# Exploring a minibinder for a tetratricopeptide repeat protein

The target is a tetratricopeptide repeat protein from a Chloroflexota bacterium.

Target sequence: MAEAESLKDEGLRLFQDGLYAEALDHFQKAHSAFMAADDLTNAAEMLNNIGVLHREEGRLEEAADALTKAAQTFAEAEDLDRQGQALGNLALVYSKQDDYDKAVETYKQAADLLGQAGSDDKKGEVLMALGLLQFNQGNRTGGLANYEAGVMSMKSPSARQKFLQTLLKLRSRLPGGY

Starting binder: VRYVIAVLKQARYFYDDLDDLEEEIEEVEEDDDGDDDDLYELYLRVLFKALRYEAKNGDNSPAFRI

This is the structural model for those sequences.
């Protein structure tokens, strides 16, 4: 347990530093240690992090496999917050695979679970990503609605996000708005 | 109208490829007759450019590390 947590913490630090191969090695070792301890939830956290690393390095099939397994484990544990996070990560994998329908469906599932969990900032991030995907694929009305809902929910919006909030609010001041 | 124009002008601080729209914003501002359809069309062009920028360059992609 203490060794597995140390491997996780070092993996996260290496990931933050951009040392992806070393981060992956540490997460894989942490995953094995958590599995040996029968700590299935913490093992699934490592699968989530492994999946994100695979996605960042373009290994999309490996990313989808790891993230699907992580989401399944969190669903069995009824951990809505972590399940929603894993599904949000997975939806971007489907988007990078050009599977628009599956990406949209998976983003919607993630947003719903994160909302049920009370994880509003994470839900907002997922809705923004969903909205941009839909907008970029030609569903401007649906995409705009989801992006607006997401960006308005941010508790600590960046300066650019604050500008987008203001810009989106202007629609009500203009003829033809809505 | 002046509030909307002021907000549209702020876009240059966040987005690099608005030079052609910046000139159009100045033209709409200088035309005191204020055609609401022209302003709404300009607003939509600024909004859509911002969203395309976010889709291409934004950090809005989920990367939840647990």
């Amino acid at each position: 347990m203490a060794e597995a947590e140390s491997l996780k913490d070092e993996g996260l630090r290496l990931f933050q530093d951009g040392l992806y191969a070393e981060a992956l090695d540490h997460f894989q070792k942490a995953h094995s240690a958590f599995m040996a301890a029968d700590d299935l939830t913490n093992a699934a956290e490592m699968l989530n992090n492994i999946g994100v690393l695979h996605r960042e390095e373009g290994r999309l099939e490996e990313a989808a496999d790891a993230l699907t397994k992580a989401a399944q484990t969190f669903a069995e544990a009824e951990d809505l917050d972590r399940q929603g996070q894993a599904l949000g990560n997975l939806a971007l994998v489907y988007s990078k695979q050009d599977d628009y329908d599956k990406a949209v469906e998976t983003y919607k599932q993630a947003a719903d679970l994160l909302g049920q969990a009370g994880s509003d900032d994470k839900k907002g991030e997922v809705l923004m990503a969903l909205g941009l995907l839909q907008f970029n694929q030609g569903n401007r009305t649906g995409g705009l609605a989801n992006y607006e809902a997401g960006v308005m929910s941010m508790k600590s919006p960046s300066a650019r996000q604050k500008f987008l909030q203001t810009l989106l609010k202007l629609r009500s001041r203009l003829p033809g708005g809505y | 109208v002046r509030y909307v124009i002021a907000v549209l002008k702020q876009a240059r601080y966040f987005y690099d490829d608005l030079d052609d729209l910046e000139e159009e914003i100045e033209e709409v501002e200088e035309d005191d007759d204020g055609d609401d359809d022209d302003l709404y069309e300009l607003y939509l062009r600024v909004l859509f450019k911002a969203l395309r920028y976010e889709a291409k360059n934004g950090d809005n992609s989920p990367a939840f590390r647990i």

The structures and binding effects described here, however plausible, are computed predictions and have not been measured.

## Step 1: Leu47 to Lys and Phe64 to Tyr

Do these binder replacements give the target a stronger partner than the starting design?

Prediction: No, a weaker one.

Leu47, in the binder's third helix, rests against the target's Leu144, Leu167 and Leu168. Lys keeps Leu167 and forms a salt bridge with Glu148, but brings its positive charge near Arg171. In the binder's tail, Phe64 lies against target residues including Gln85 and Val126, and its backbone hydrogen-bonds to Asn48 and Asn89. Tyr holds none of these, perhaps because its hydroxyl fits poorly. The start remains the working design.

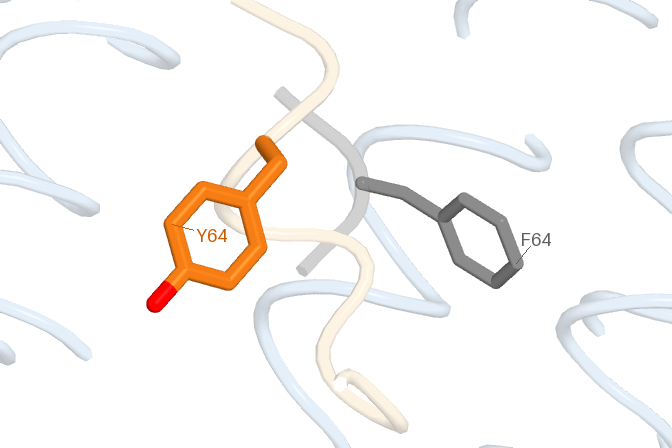
Phe64 to Tyr, with the old binder overlaid on the new pose, the old side chain gray and the new orange; target residues, blue in close-ups, are too distant to appear. Throughout, dashed lines are the polar contacts of just the one model drawn; the discussion ignores those that don't recur across predictions.

## Step 2: Glu54 to Ile and Pro62 to Lys

Would this pair strengthen the binder's grip?

Prediction: No, it weakens the grip.

Ile54 cannot reproduce the third-helix glutamate's salt bridge with the target's Arg160, and touches only Leu164. In the tail, Pro62 nestles against the target's Gly88, Tyr107 and Ala129 and makes a backbone hydrogen bond to Arg55, whereas flexible Lys finds no lasting contact. Either loss could matter, and neither replacement is kept.

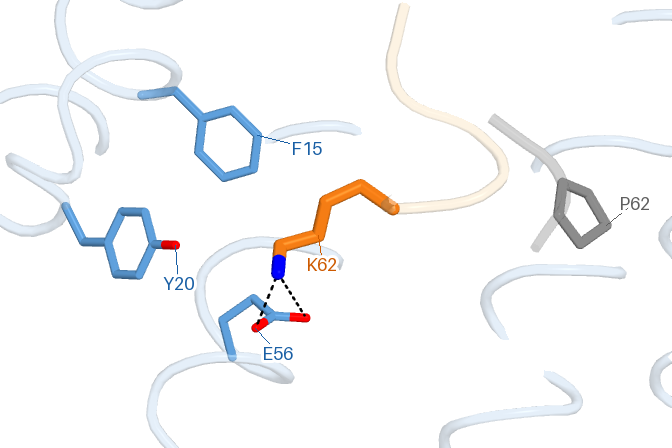
Pro62 to Lys near the target's Phe15, Tyr20 and Glu56, with the old binder overlaid.

## Step 3: Asp59 to Leu and Ile66 to Phe

How does this variant fare against the target, compared with the working design?

Prediction: It fares better.

Asp59, in the tail, has no steady partner, while Leu leans on the target's Arg160. At the binder's tip, Phe66 occupies the same site as Ile, among the target's Glu45, Asn48, Phe74, Arg82 and Gln85. It keeps the backbone hydrogen bond to Asn49 but loses the one to Lys8. The binder's Glu54 also gains a hydrogen bond to the target's Tyr147. Fuller packing may explain the gain, though neither replacement is tested alone. Both enter the working design.

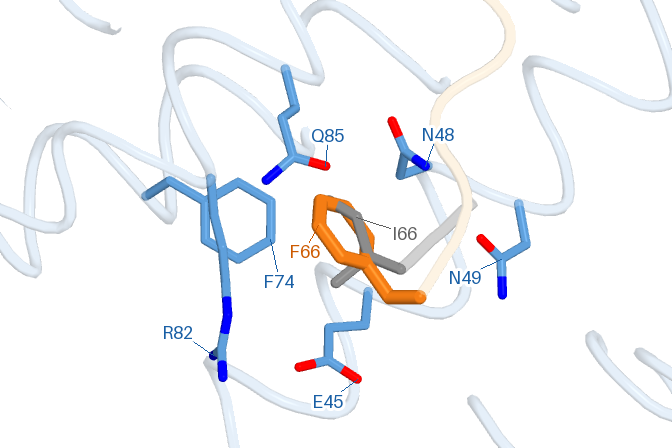
Ile66 to Phe among the target's Glu45, Asn48, Asn49, Phe74, Arg82 and Gln85.

## Step 4: Val7 to Arg and Asn60 to Ile

Does this pair make a stronger partner than the working design?

Prediction: No, a weaker one.

Val7, in the first helix, touches the target's Thr166, Leu167 and Leu170. Arg loses Leu167 and puts a charge beside a largely oily surface. In the tail, Ile60 gives up Asn's contacts with the target's Met128 and Leu132 and only grazes Leu92. Poorer packing at either site may be responsible, and both replacements are dropped.

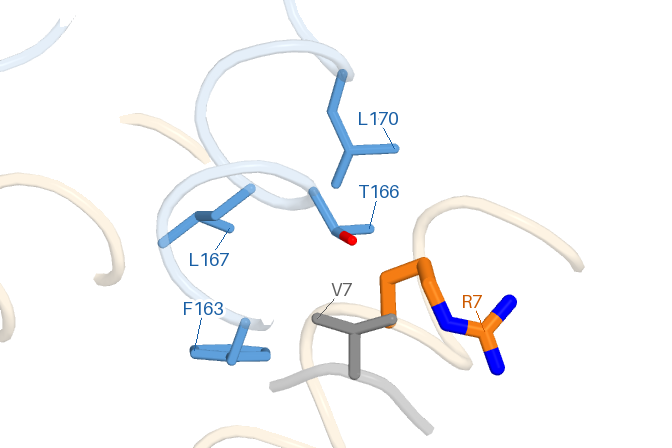
Val7 to Arg beside the target's Phe163, Thr166, Leu167 and Leu170.

## Step 5: Ala11 to Leu and Asn60 to Val

Would these replacements tighten the binder's hold?

Prediction: No, binding stays roughly where it was.

Leu11, in the first helix, meets the target's Phe163 just as Ala does. Val60 retains the target's Met128 and Leu132 and adds Glu125 and Ala129, but the binder's nearby Pro62 slips off Gly88 and Tyr107. The gains and losses may cancel. The working design is unchanged.

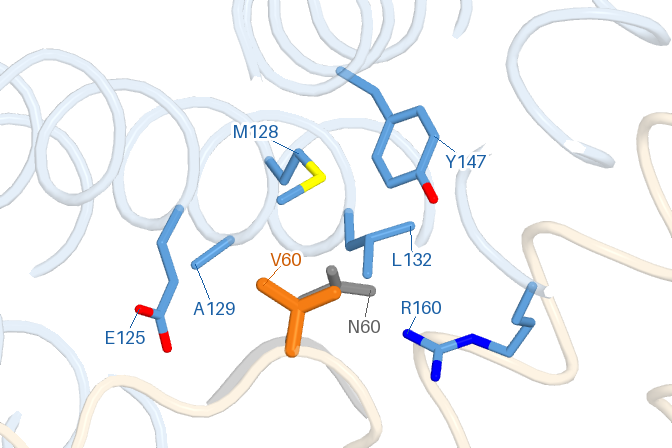
Asn60 to Val with the target's Glu125, Met128, Ala129, Leu132, Tyr147 and Arg160.

## Step 6: Asp17 to Gly and Tyr43 to Trp

How does this variant compare with the working design?

Prediction: It fares better.

Loop position 17 has no steady target contact as Asp or Gly. In the third helix, Trp43 preserves Tyr's hydrogen bond to the backbone of the target's Leu167 and its packing with Leu167, Leu170 and Leu174. It also reaches Arg171, which Tyr touches in the starting design but not in the working one. The broader ring plausibly covers this patch better, although Gly17 could contribute indirectly. Both are carried forward.

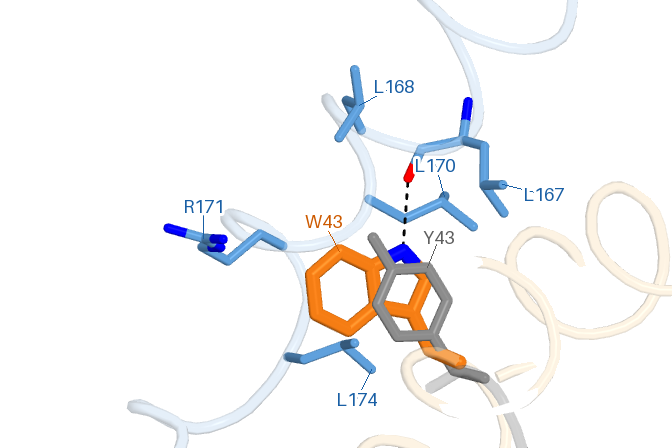
Tyr43 to Trp against the target's Leu167, Leu168, Leu170, Arg171 and Leu174.

## Step 7: Glu54 to Gln and Phe64 to Lys

Does the target get a stronger partner from this pair?

Prediction: No, a weaker one.

Neutral Gln54 stays on the target's Leu132 but loses the Arg160 salt bridge and the Tyr147 hydrogen bond. Lys64 touches only the target's Glu125, giving up the rest of the ring's packing and the backbone hydrogen bonds. The binder's pose shifts too, suggesting that one or both original residues help seat it. Neither replacement stays.

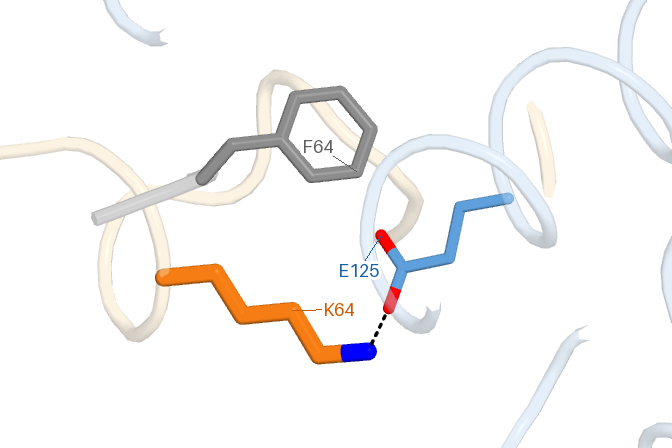
Phe64 to Lys beside the target's Glu125, with the old binder overlaid.

## Step 8: Tyr3 to Phe and Phe48 to Leu

Would this pair strengthen the grip on the target?

Prediction: No, it weakens it.

Phe3, in the first helix, still meets the target's Leu170 and Arg173, and Leu48, in the third, still meets Phe135. These unchanged partners do not explain the decline. Elsewhere, the binder's Glu54 loses its hydrogen bond to the target's Tyr147, and Leu59 moves from Arg160 to Ala129. The pair is set aside.

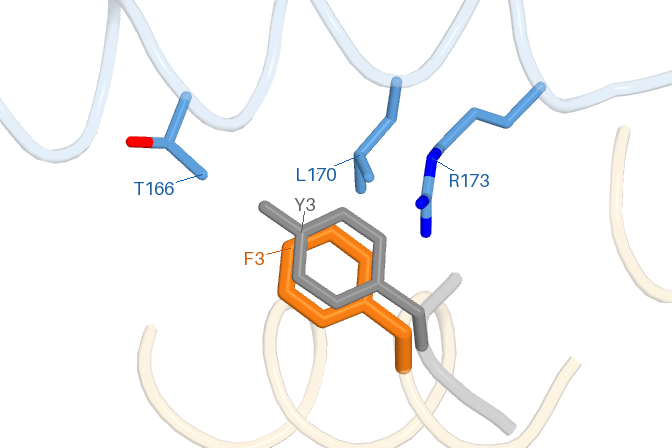
Tyr3 to Phe near the target's Thr166, Leu170 and Arg173.

## Step 9: Tyr40 to Met and Leu47 to Asn

How does this variant do against the target, relative to the working design?

Prediction: It fares far worse.

Met40, in the third helix, keeps Tyr's contact with the target's Leu174. Asn47 stays against the target's Leu144 and Leu167 but loses Leu168, and the binder's Trp43 stops packing against Leu167. A polar amide among leucines is the likelier culprit, consistent with Lys in step 1, though neither is tested alone. Both replacements are discarded.

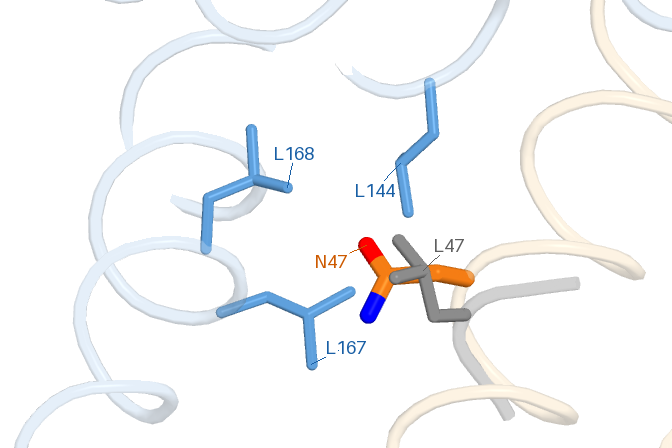
Leu47 to Asn facing the target's Leu144, Leu167 and Leu168.

## Step 10: Tyr40 to Arg and Ala55 to Ser

Do these replacements yield a stronger partner than the working design?

Prediction: No, an equivalent one.

Arg40 lies along the target's Leu174 and adds Gly176. At the end of the third helix, Ala55 only brushes the target's Leu132 and Asn136, while Ser hydrogen-bonds to Asn136. Losses elsewhere, including the bond from the binder's Glu54 to the target's Tyr147, may offset this. The working design stands.

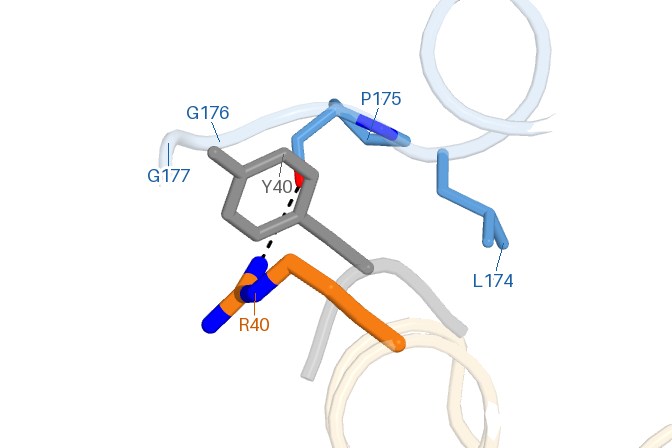
Tyr40 to Arg beside the target's Leu174, Pro175, Gly176 and Gly177.

## Step 11: Tyr15 to Arg and Leu51 to His

Would this pair give the binder a firmer hold?

Prediction: No, it weakens the hold greatly.

Tyr15, just past the first helix, rests on the target's Phe163, while Arg finds no stable partner. Leu51, in the third helix, sits against the target's Leu132, Phe135 and Tyr147. His gains a hydrogen bond to Tyr147 but loses Phe135. That bond apparently cannot repay the lost nonpolar packing, so neither replacement is adopted.

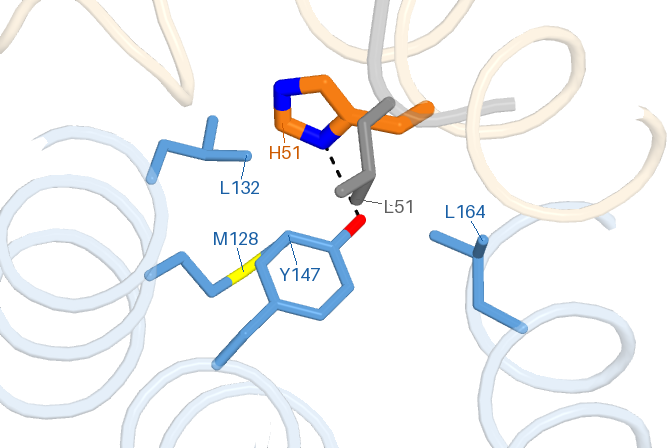
Leu51 to His near the target's Met128, Leu132, Tyr147 and Leu164, with the old binder overlaid.

## Step 12: Asp36 to Glu and Phe64 to Trp

How does this variant measure up to the working design?

Prediction: It fares about equally.

Glu36, early in the third helix, touches the target's Pro175 as Asp does. Trp64 keeps the backbone hydrogen bonds to the target's Asn48 and Asn89 and most of Phe's packing. The site seems to accept a larger ring, yet Tyr loses contact in step 1, so being aromatic may not be enough. Neither replacement is kept.

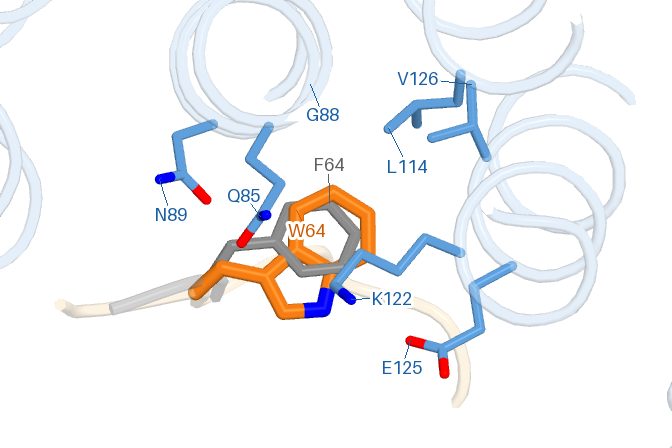
Phe64 to Trp among the target's Gln85, Gly88, Asn89, Leu114, Lys122, Glu125 and Val126.

## Step 13: Phe14 to Tyr and Arg65 to Lys

Does this pair offer the target a stronger partner?

Prediction: No, an equivalent one.

Tyr14, in the first helix, covers the target's Ala159, Arg160 and Phe163 just as Phe does. In the tail, Lys65 preserves Arg's positive charge and its contact with the target's Phe15. Similar chemistry and identical partners fit the level result. The working design stays as it is.

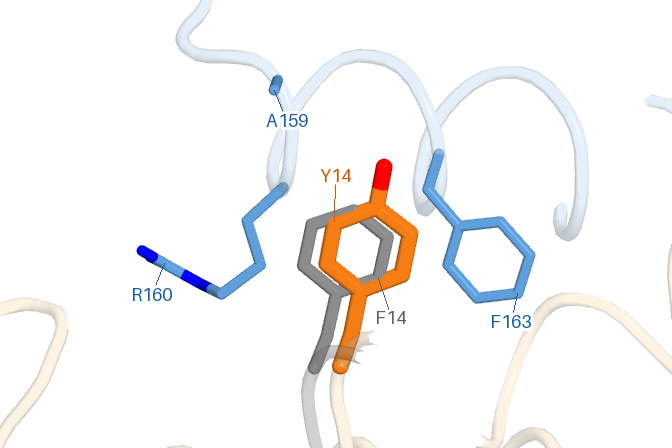
Phe14 to Tyr against the target's Ala159, Arg160 and Phe163.

## Step 14: Val4 to Leu and Tyr40 to Lys

Would these replacements strengthen the binder's grip?

Prediction: No, they weaken it greatly.

Val4, in the first helix, touches the target's Leu170 and Leu174, but the longer Leu meets only Leu170. Lys40 keeps the target's Leu174 and hydrogen-bonds to the backbone of Pro175. Farther off, the binder's Glu54, Leu59 and Asn60 lose their respective contacts with the target's Tyr147, Arg160 and Met128. The same losses accompany the level result of step 10, so the size of this drop is unexplained. The pair is dropped.

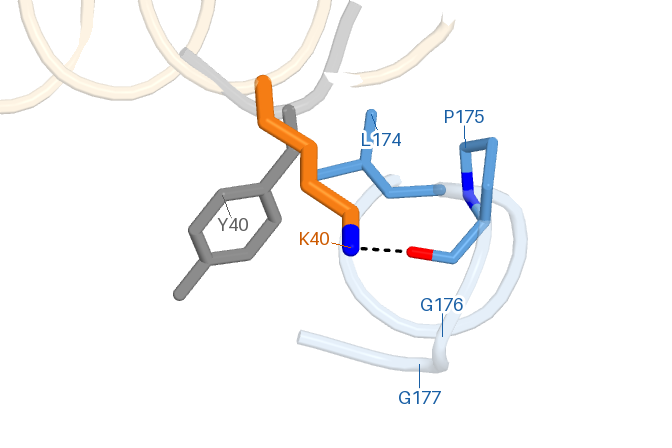
Tyr40 to Lys beside the target's Leu174, Pro175, Gly176 and Gly177.

## Step 15: Arg52 to Lys and Phe66 to Leu

How does this variant fare beside the working design?

Prediction: It fares worse.

Arg52, in the third helix, sits near the target's like-charged Arg140. Lys avoids that encounter but only skims Phe135. Leu66 leaves Phe's site for the target's Leu12, Phe15, Phe27, Asn49 and Val52, losing the backbone hydrogen bond to Asn49. The displaced tip probably costs more than any eased repulsion returns. Neither replacement is retained.

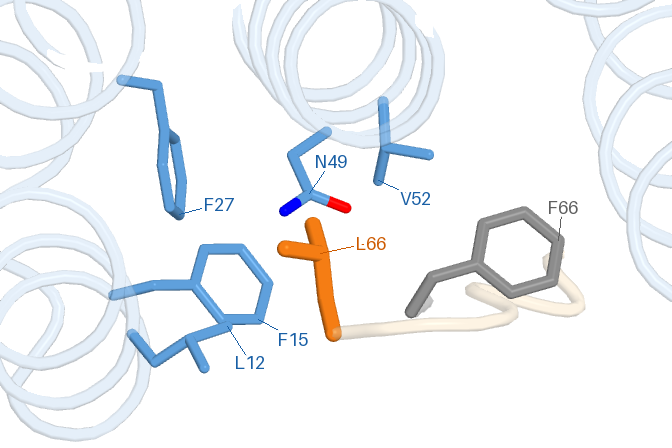
Phe66 to Leu near the target's Leu12, Phe15, Phe27, Asn49 and Val52, with the old binder overlaid.

## Step 16: Tyr40 to Phe and Arg65 to Leu

Does this pair make the binder a stronger partner?

Prediction: No, an equivalent one.

Phe40 keeps the target's Leu174 and adds Gly177. Leu65 extends beyond the target's Phe15 to Leu12, Asn49 and Val52. This mostly nonpolar patch would seem to suit Leu, and the contacts do not explain why no gain follows. The working design is unchanged.

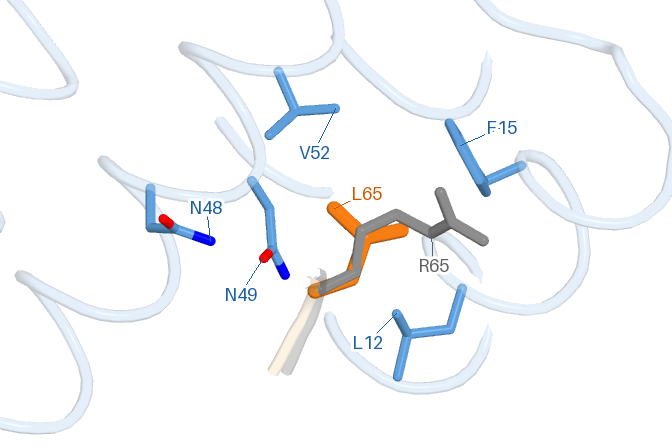
Arg65 to Leu among the target's Leu12, Phe15, Asn48, Asn49 and Val52.

## What this target wants

The best design is the one from step 6, carrying Asp17 to Gly, Tyr43 to Trp, Asp59 to Leu and Ile66 to Phe. It is predicted to bind better than the start, with a confidently modelled interface.

Final binder: VRYVIAVLKQARYFYDGLDDLEEEIEEVEEDDDGDDDDLYELWLRVLFKALRYEAKNGLNSPAFRF

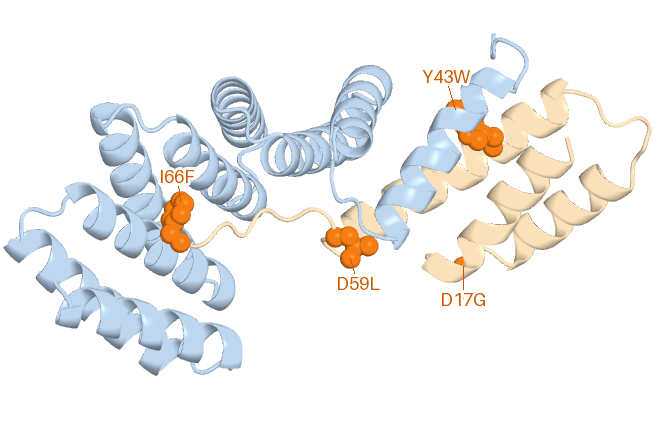
The final complex, with the target pale blue, the binder pale orange and side chains that differ from the start as orange spheres.

Because replacements come in pairs, preferences at single positions are inferences. In the binder's third helix, the predictions favor a broad ring at 43, leucines at 47 and 51 against the target's nonpolar surface, and Glu54 opposite the target's Arg160. In the first helix, they favor keeping compact valines at 4 and 7 near the target's Leu170, with rings at 14 and 15 on its Phe163.

In the binder's tail, the predictions favor Leu59, Pro62, Phe or Trp at 64, and Phe66, with the backbone hydrogen-bonded to the target's Asn48, Asn49, Arg55 and Asn89. Binder position 65 accepts Arg, Lys or Leu about equally.

The predictions argue against polar or charged side chains at binder positions 47 and 51, removing the charge at 54, and replacements that unseat the tail. A new hydrogen bond or salt bridge is not expected to help when it costs the packing around it.